The starting design was a 124-residue nanobody set against an integron cassette protein from Paenibacillus, one containing a VCH-CASS1 domain. Every structure and binding outcome here is a prediction, with no affinity measurement behind it.

Target: MIVLTNSDQMREYLRGVLARAGHHAQNVEACIMALFGGVIAYKDKGTHLEVKEHDGDMKNVLRAQIKGKRYAFTYNHDGQCIEMREDSTRGSVKVSFDDNWTLSRIRTLFASL

Starting design: EVQLVESGGGLVQPGGSLRLSCAASRFDSSYPFYYWVRQAPGKGLEWVSEILWYGSSTKYPDSVKGRFTISRDNAKNTLYLQMNSLRPEDTAVYYCAADRGSVDPRITGDFDYRGQGTLVTVSS

Modelled complex:
């Protein structure tokens, strides 16, 4: 896991995820933006976002701590959705997001965690 | 496909209480919003509560706020509606419903699916 400690690292991660989604995951492009903003806005103060790495490249896996609990956000290709999993990519799926989600409902989810 | 089955309806006097149950066949993470909706005789559907399946969000319209409480037991895949201080105007068929969060069904009246309903009659 790579720890995102500054805005340049966050920028690099987000641009990479959006570029890959544009080619391979078009059903989740809009919700990527909303979920990233939601994670930043609701993560516990003083904690860092973490991303999975493979061969030096950032992967489409994001971990954040929200209200004392850790969540992993990962793309499910077969489901055409972004899964919010408990703790890690091996955790149970709690919510599945796609571009059918409204911004208002995404905000409601994060506020209620 | 999620199947929803309501139960617990019946005849109750004004001022009384009743608890409805909704058994869901399974949890589907793509359907995180659940609702109780009702249809009074000769009227359209009216939502009466919303719950987020994972998380602590609940919502109510002003007509039932303070009297109705939606809750859930995730281990049993079951939703509940506790109805207190019932009034004759609460007489309706009550349905539980699920929605994937894409369009606000409280505005459109269109839910992805709902059960067959359970009748609540409030009369002397």

Residues are numbered sequentially along each chain, not by an antibody scheme. In the binder's CDR1 loop, Ser29 hydrogen-bonded to target Ser96, while Pro32 and Phe33 lay against target Trp101. In CDR2, Leu52 covered target Leu109, and Tyr54 sat among target Tyr71, Met84, Lys94 and Leu113. Target Arg105 drew all three loops together, touching the binder's Phe33, hydrogen-bonding to its Tyr35 and forming salt bridges with its Glu50, Asp99 and Asp104. All mutations below are in the binder.

With Ser29→Leu + Tyr54→Gln, predicted binding dropped. Leucine lacks the hydroxyl that serine offered target Ser96, and glutamine has no ring to lay against target Met84 and Leu113. Either could have mattered, but the variant had no reliable pose to inspect.

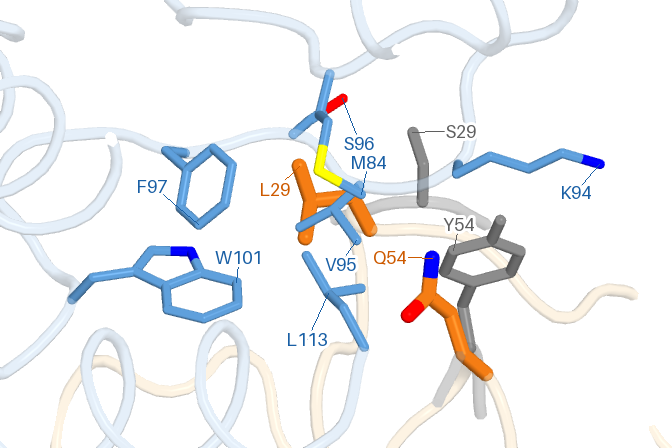
Ser29→Leu + Tyr54→Gln overlaid on the earlier pose near target Met84, Ser96 and Leu113, with old side chains gray, new ones orange and target residues blue. In every panel, a dashed line is a polar contact in that particular model; some don't hold up in repeat predictions, and the text doesn't count them.

The Ser57→Leu + Ser102→Asn + Val103→Ser variant was predicted to bind less strongly than the start. Ser102 had rested on target Asn100, while Ser57 grazed target Thr108 and Ser112 and Val103 grazed target Arg105. The new side chains could not be placed with confidence.

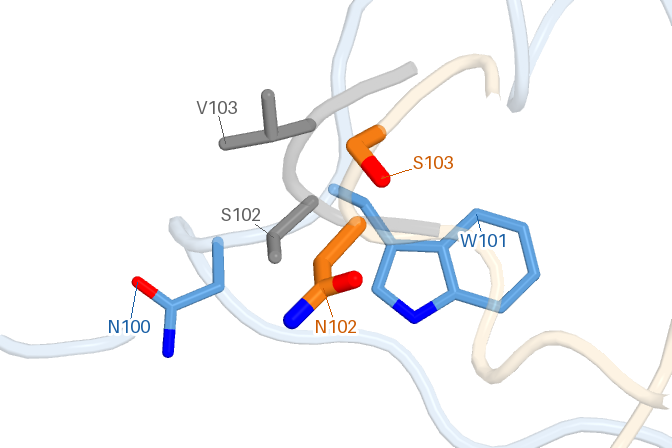
Ser102→Asn + Val103→Ser beside target Asn100 and Trp101.

Ser57→Leu + Ser102→Asn was a loss for predicted binding. The pose was again uncertain even with Val103 retained, so the previous setback could not be blamed on that position alone.

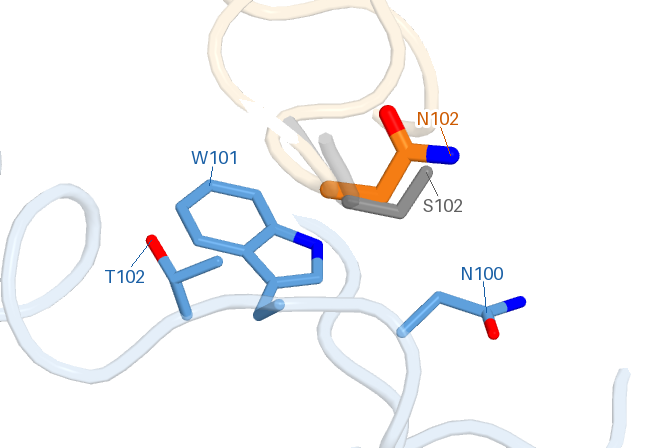
Ser102→Asn beside target Asn100, Trp101 and Thr102.

Given Asp28→Ser + Ser57→Leu, binding was expected to diminish. Asp28 had made no lasting contact and Ser57 only light ones, so the old contacts explain little, and no dependable pose emerged. Leu57 was the common thread in these three setbacks, though never tested alone.

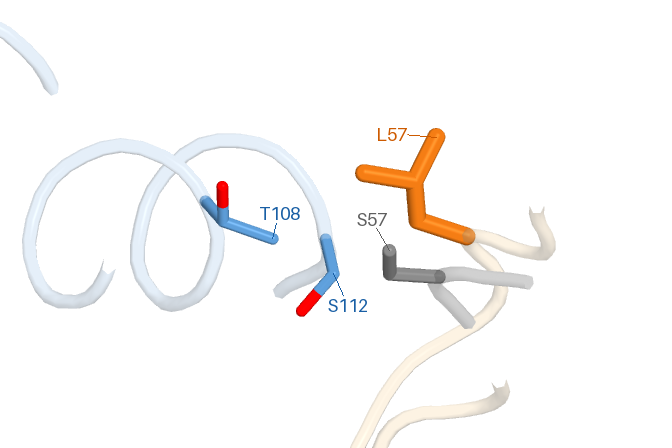
Ser57→Leu beside target Thr108 and Ser112.

Modelled binding fell with Tyr54→Val + Ser57→Leu. Valine cannot make tyrosine's hydrogen bond to target Tyr71, but without a trustworthy pose, its effect could not be separated from that of leucine.

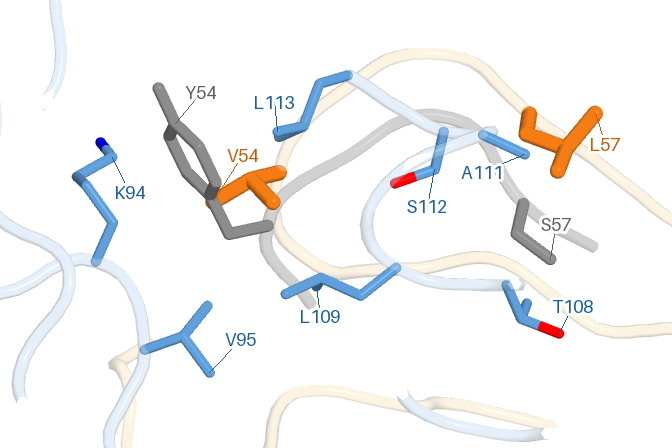
Tyr54→Val + Ser57→Leu near target Lys94, Ser112 and Leu113.

The Leu52→His + Ser102→Leu variant was computed to bind more weakly than the start. Its placement was unclear. Polar histidine may be a poor partner for target Leu109, and nonpolar leucine a poor one for target Asn100.

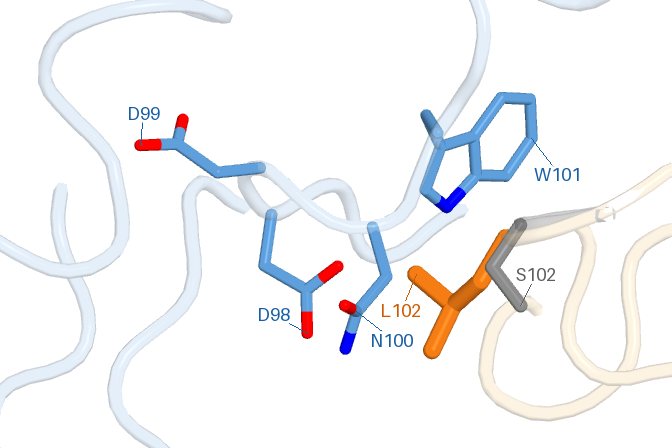
Ser102→Leu overlaid on the earlier pose near target Asn100 and Trp101.

Tyr35→Gln + Gly101→Phe + Val103→Thr was a predicted loss for binding. Tyr35 had hydrogen-bonded to target Arg105, and the Gly101 backbone to that of target Thr102. Glycine lets backbones approach closely, so a bulky ring might interfere, although there was no firm pose to confirm it.

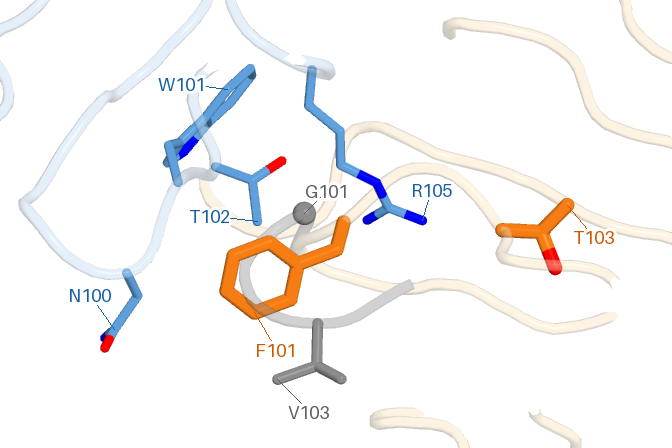
Gly101→Phe + Val103→Thr overlaid on the earlier pose near target Thr102 and Arg105.

With Phe27→Ile + Glu50→Arg + Asp104→Thr, weaker binding was expected. Phe27 had only brushed target Val93 and Lys94, but both acids had paired with target Arg105. Making one neutral and the other positive plausibly spoiled that charge match. The variant found no convincing pose.

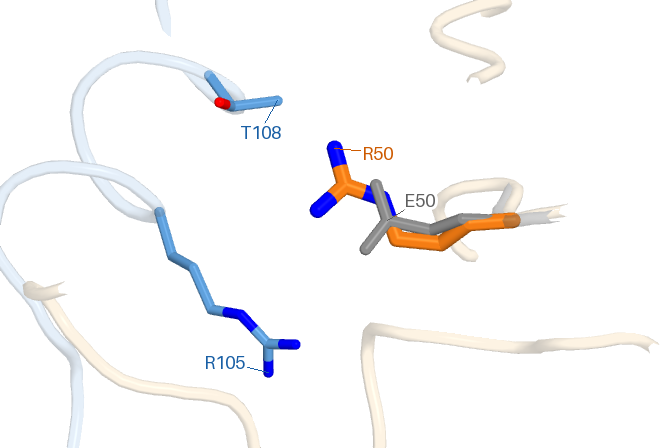
Glu50→Arg overlaid on the earlier pose near target Arg105 and Thr108.

With Tyr54→Val + Ser102→Asn, predicted binding rose, making this the best design so far. Valine gave up the hydrogen bond to target Tyr71 but kept tyrosine's packing partners. Position 102 traded contact with target Asn100 for a backbone hydrogen bond to target Thr102. Elsewhere, Pro32 reached target Val95, and Leu52 and Ser57 settled against target Ser112. Ser56 lost its hydrogen bonds to that serine, and Arg100 its salt bridge to target Asp98.

Perhaps the smaller valine let the loops reseat, though neither mutation can take sole credit. Each had fared worse alongside Leu57, which suggests that leucine had been the obstacle in those backgrounds.

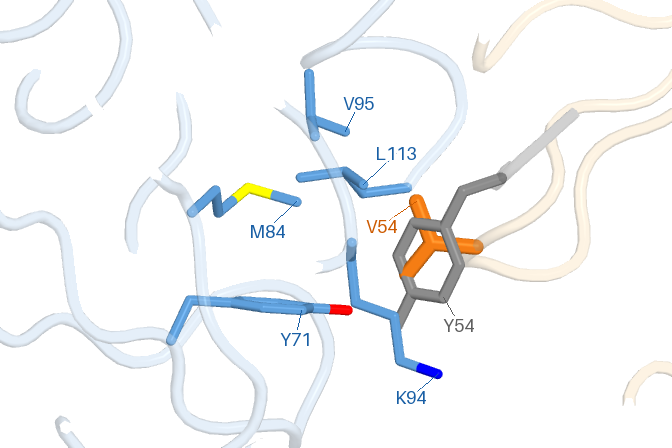
Tyr54→Val among target Tyr71, Met84, Lys94, Val95 and Leu113.

The Lys59→Leu + Arg100→Trp + Arg106→Phe variant was predicted to bind far less strongly than the best design so far. Lys59 had skimmed target Thr108 and Ser112, Arg100 had a backbone hydrogen bond to target Arg105, and binder Arg106 sat near that same positive residue. Any relief of repulsion was apparently outweighed by the cost of three hydrophobic substitutions, and the pose became uncertain.

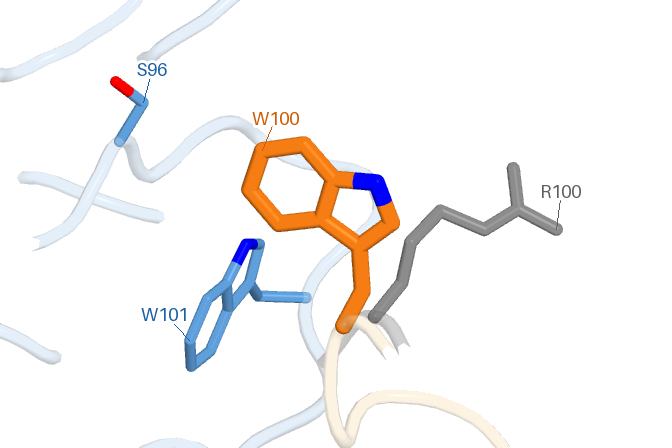
Arg100→Trp overlaid on the earlier pose near target Ser96 and Trp101.

Ser30→Asn + Trp53→Thr + Val103→Ser was a gain for predicted binding, and all three were carried forward. Asn30 still only grazed target Ser96, Thr53 now brushed target Lys94, and Ser103 kept a backbone hydrogen bond to target Arg105. Binder Asp104 gained packing against that arginine, but binder Asp99 and Arg100 lost their bonds to it, and Phe27 lost its packing on target Lys94. These contacts do not readily explain the gain.

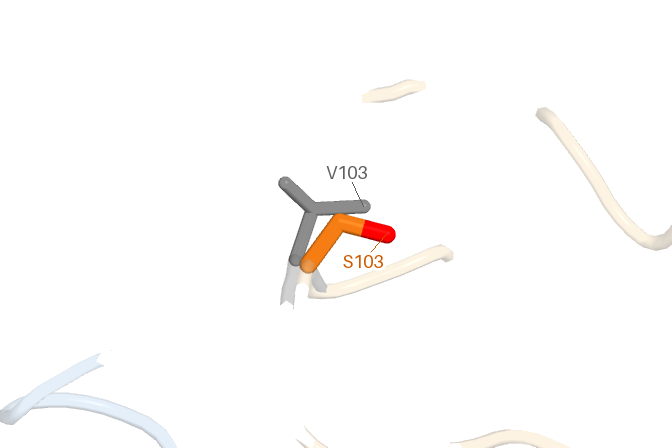
Val103→Ser, with no target residue close enough to draw.

Given Thr53→Pro + Val54→Tyr + Asn102→Ser, diminished binding was expected. Yet proline packed against target Lys94, Val95 and Leu109, tyrosine added target Tyr71 and Glu86, and position 102 touched target Asn100 both before and after. More contact did not make a better design. Undoing the earlier successful pair may have been the cost, or proline may have strained the loop.

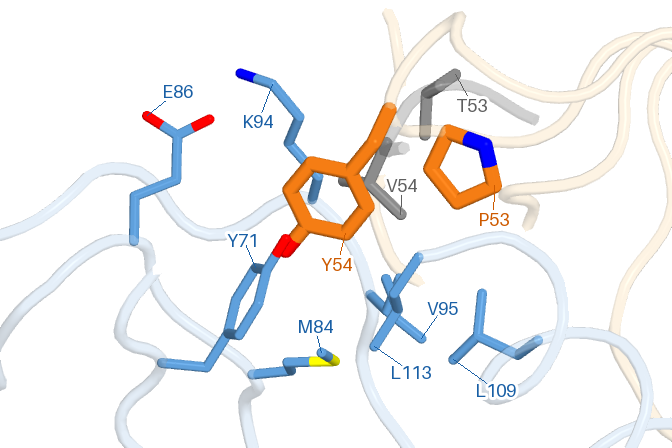
Thr53→Pro + Val54→Tyr near target Tyr71, Glu86, Lys94 and Leu109.

Predicted binding dropped steeply with Phe33→Gln + Ser103→Trp. Phe33 had lain against target Trp101 and Arg105, whose flat groups suit an aromatic partner. Losing the ring is a plausible cause, as is crowding by the new tryptophan, but the variant could not be placed reliably.

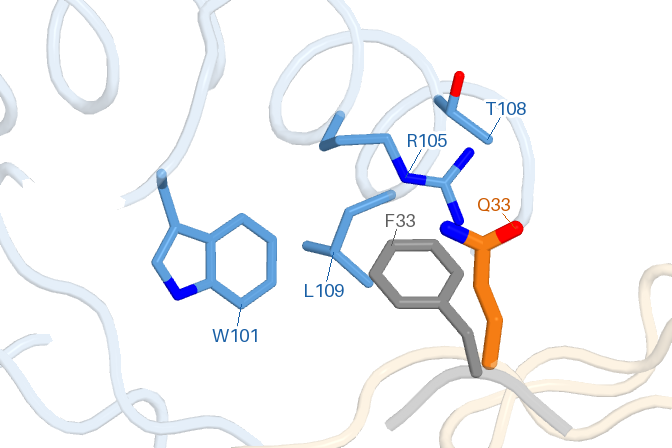
Phe33→Gln overlaid on the earlier pose near target Trp101 and Arg105.

The Phe33→Thr + Gly55→Pro + Ser57→Lys variant was modelled as binding far more weakly than the best design so far. It removed the same ring, put rigid proline beside target Ser112 and Leu113, and added a charge where Ser57 had met target Ser112. With no clear pose, all three remained suspects.

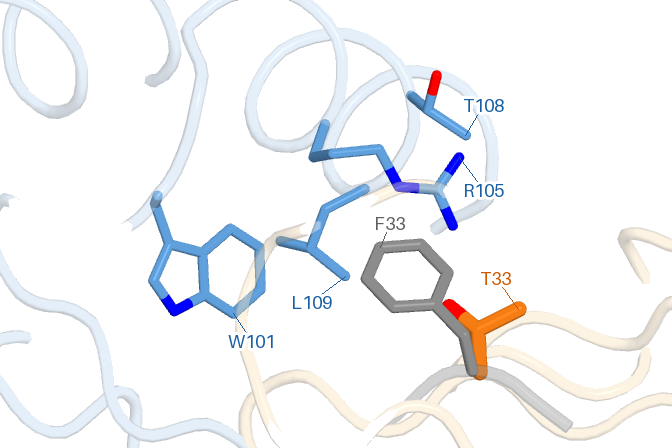
Phe33→Thr overlaid on the earlier pose near target Trp101 and Arg105.

Val54→Tyr + Asn102→Arg was a large loss for predicted binding. Val54 had fitted against target Met84, Lys94 and Leu113, and Asn102 against target Asn100. The new contacts were unresolved, but tyrosine had returned once before with a milder penalty, so the long, charged arginine may have added to the damage.

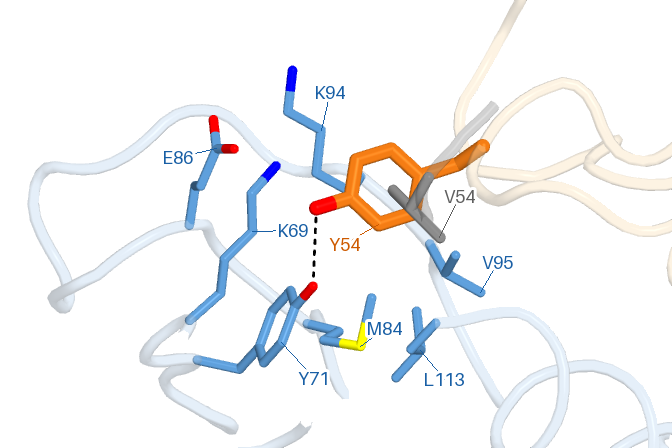
Val54→Tyr near target Tyr71, Met84, Lys94 and Leu113.

With Ser29→Trp + Asn30→Gln, much weaker binding was expected. Tryptophan lay against target Val93 and Ser96, but lost serine's contact with target Val95 and its hydrogen bonds to target Ser96, including the one between backbones. Gln30 made no steady contact, and Val54 left target Met84. The large ring probably kept the loop from pairing with the target strand.

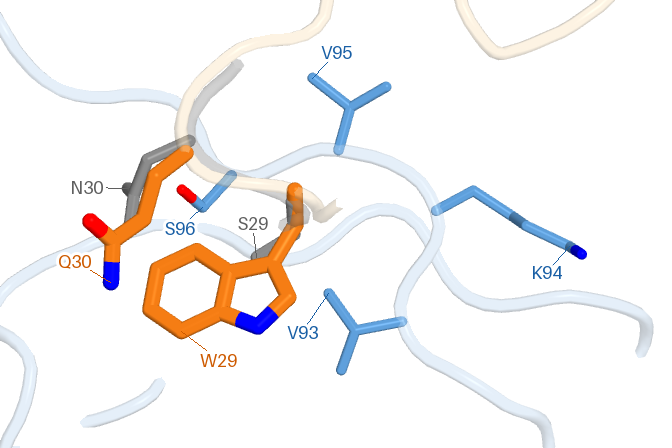
Ser29→Trp + Asn30→Gln along target Val93, Lys94, Val95 and Ser96.

Computed binding fell sharply with Phe33→Met + Asp104→Tyr. Both original residues had pressed against target Arg105, with Asp104 also supplying a salt bridge. No credible pose resulted, possibly because the arginine lost an aromatic neighbor and a countercharge together.

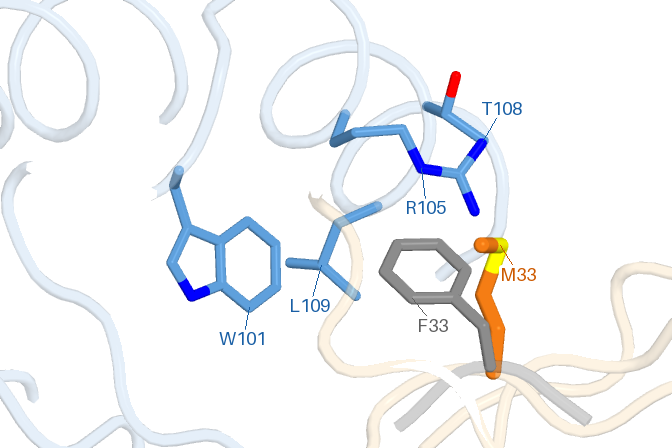
Phe33→Met overlaid on the earlier pose near target Trp101 and Arg105.

The Pro32→Leu + Leu52→Thr variant was predicted to bind far less strongly than the best design so far. Pro32 had spanned target Val95 and Trp101, and Leu52 target Leu109 and Ser112. The pose was uncertain, but losing proline may have loosened CDR1, and threonine offers less nonpolar surface than leucine.

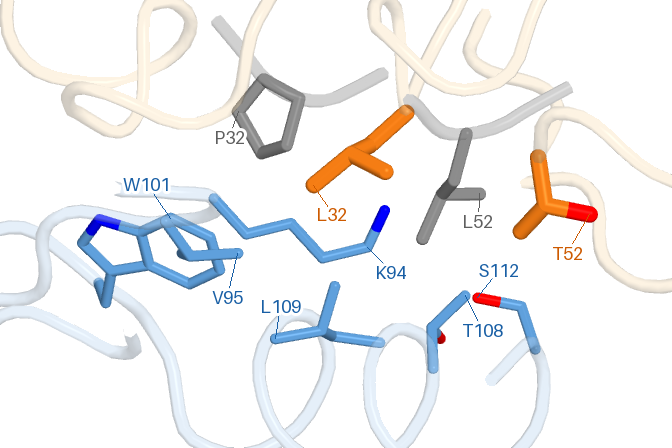
Pro32→Leu + Leu52→Thr near target Val95, Trp101, Leu109 and Ser112.

Ser57→Leu + Phe111→Tyr was a gain for predicted binding, and both were kept. Leucine held the contact with target Ser112 and extended it to target Ala111, a natural nonpolar partner, while Val54 picked up target Val95. Binder Tyr111, like the phenylalanine before it, made no steady contact, though it could have helped indirectly. Leu57 had appeared in four losing variants of the start, so its value seems to depend on the surrounding sequence.

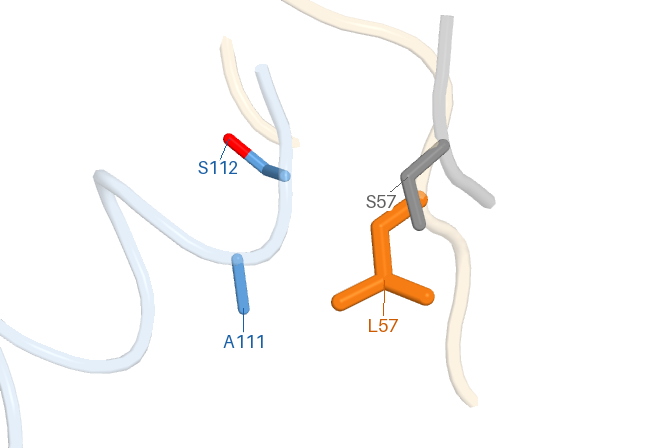
Ser57→Leu beside target Ala111 and Ser112.

That variant was the best overall, with predicted binding far better than the start and a moderately confident interface. It carried Ser30→Asn + Trp53→Thr + Tyr54→Val + Ser57→Leu + Ser102→Asn + Val103→Ser + Phe111→Tyr.

Final design: EVQLVESGGGLVQPGGSLRLSCAASRFDSNYPFYYWVRQAPGKGLEWVSEILTVGSLTKYPDSVKGRFTISRDNAKNTLYLQMNSLRPEDTAVYYCAADRGNSDPRITGDYDYRGQGTLVTVSS

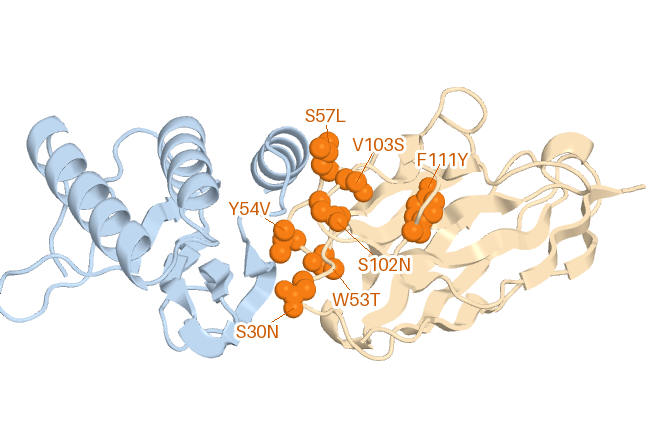
The whole final complex, with the target pale blue, the binder pale orange and side chains that differ from the start as orange spheres.

For this target, the predictions favor a binder that surrounds target Arg105 with acids at 50 and 104, a hydrogen-bonding tyrosine at 35 and an aromatic ring at 33 that also meets target Trp101. They favor small residues where backbones pair, Ser29 with target Ser96 and Gly101 with target Thr102, and a modest polar side chain such as asparagine at 102. Nonpolar packing comes from the binder's Pro32, Leu52 and compact Val54, joined by Leu57 in a suitable background.

Since mutations always came in groups, the warnings are inferences too. The predictions argue against bulk at binder positions 29 and 101 to 103, polar replacements for Leu52, and removing the ring or the acids at 50 and 104 that face target Arg105.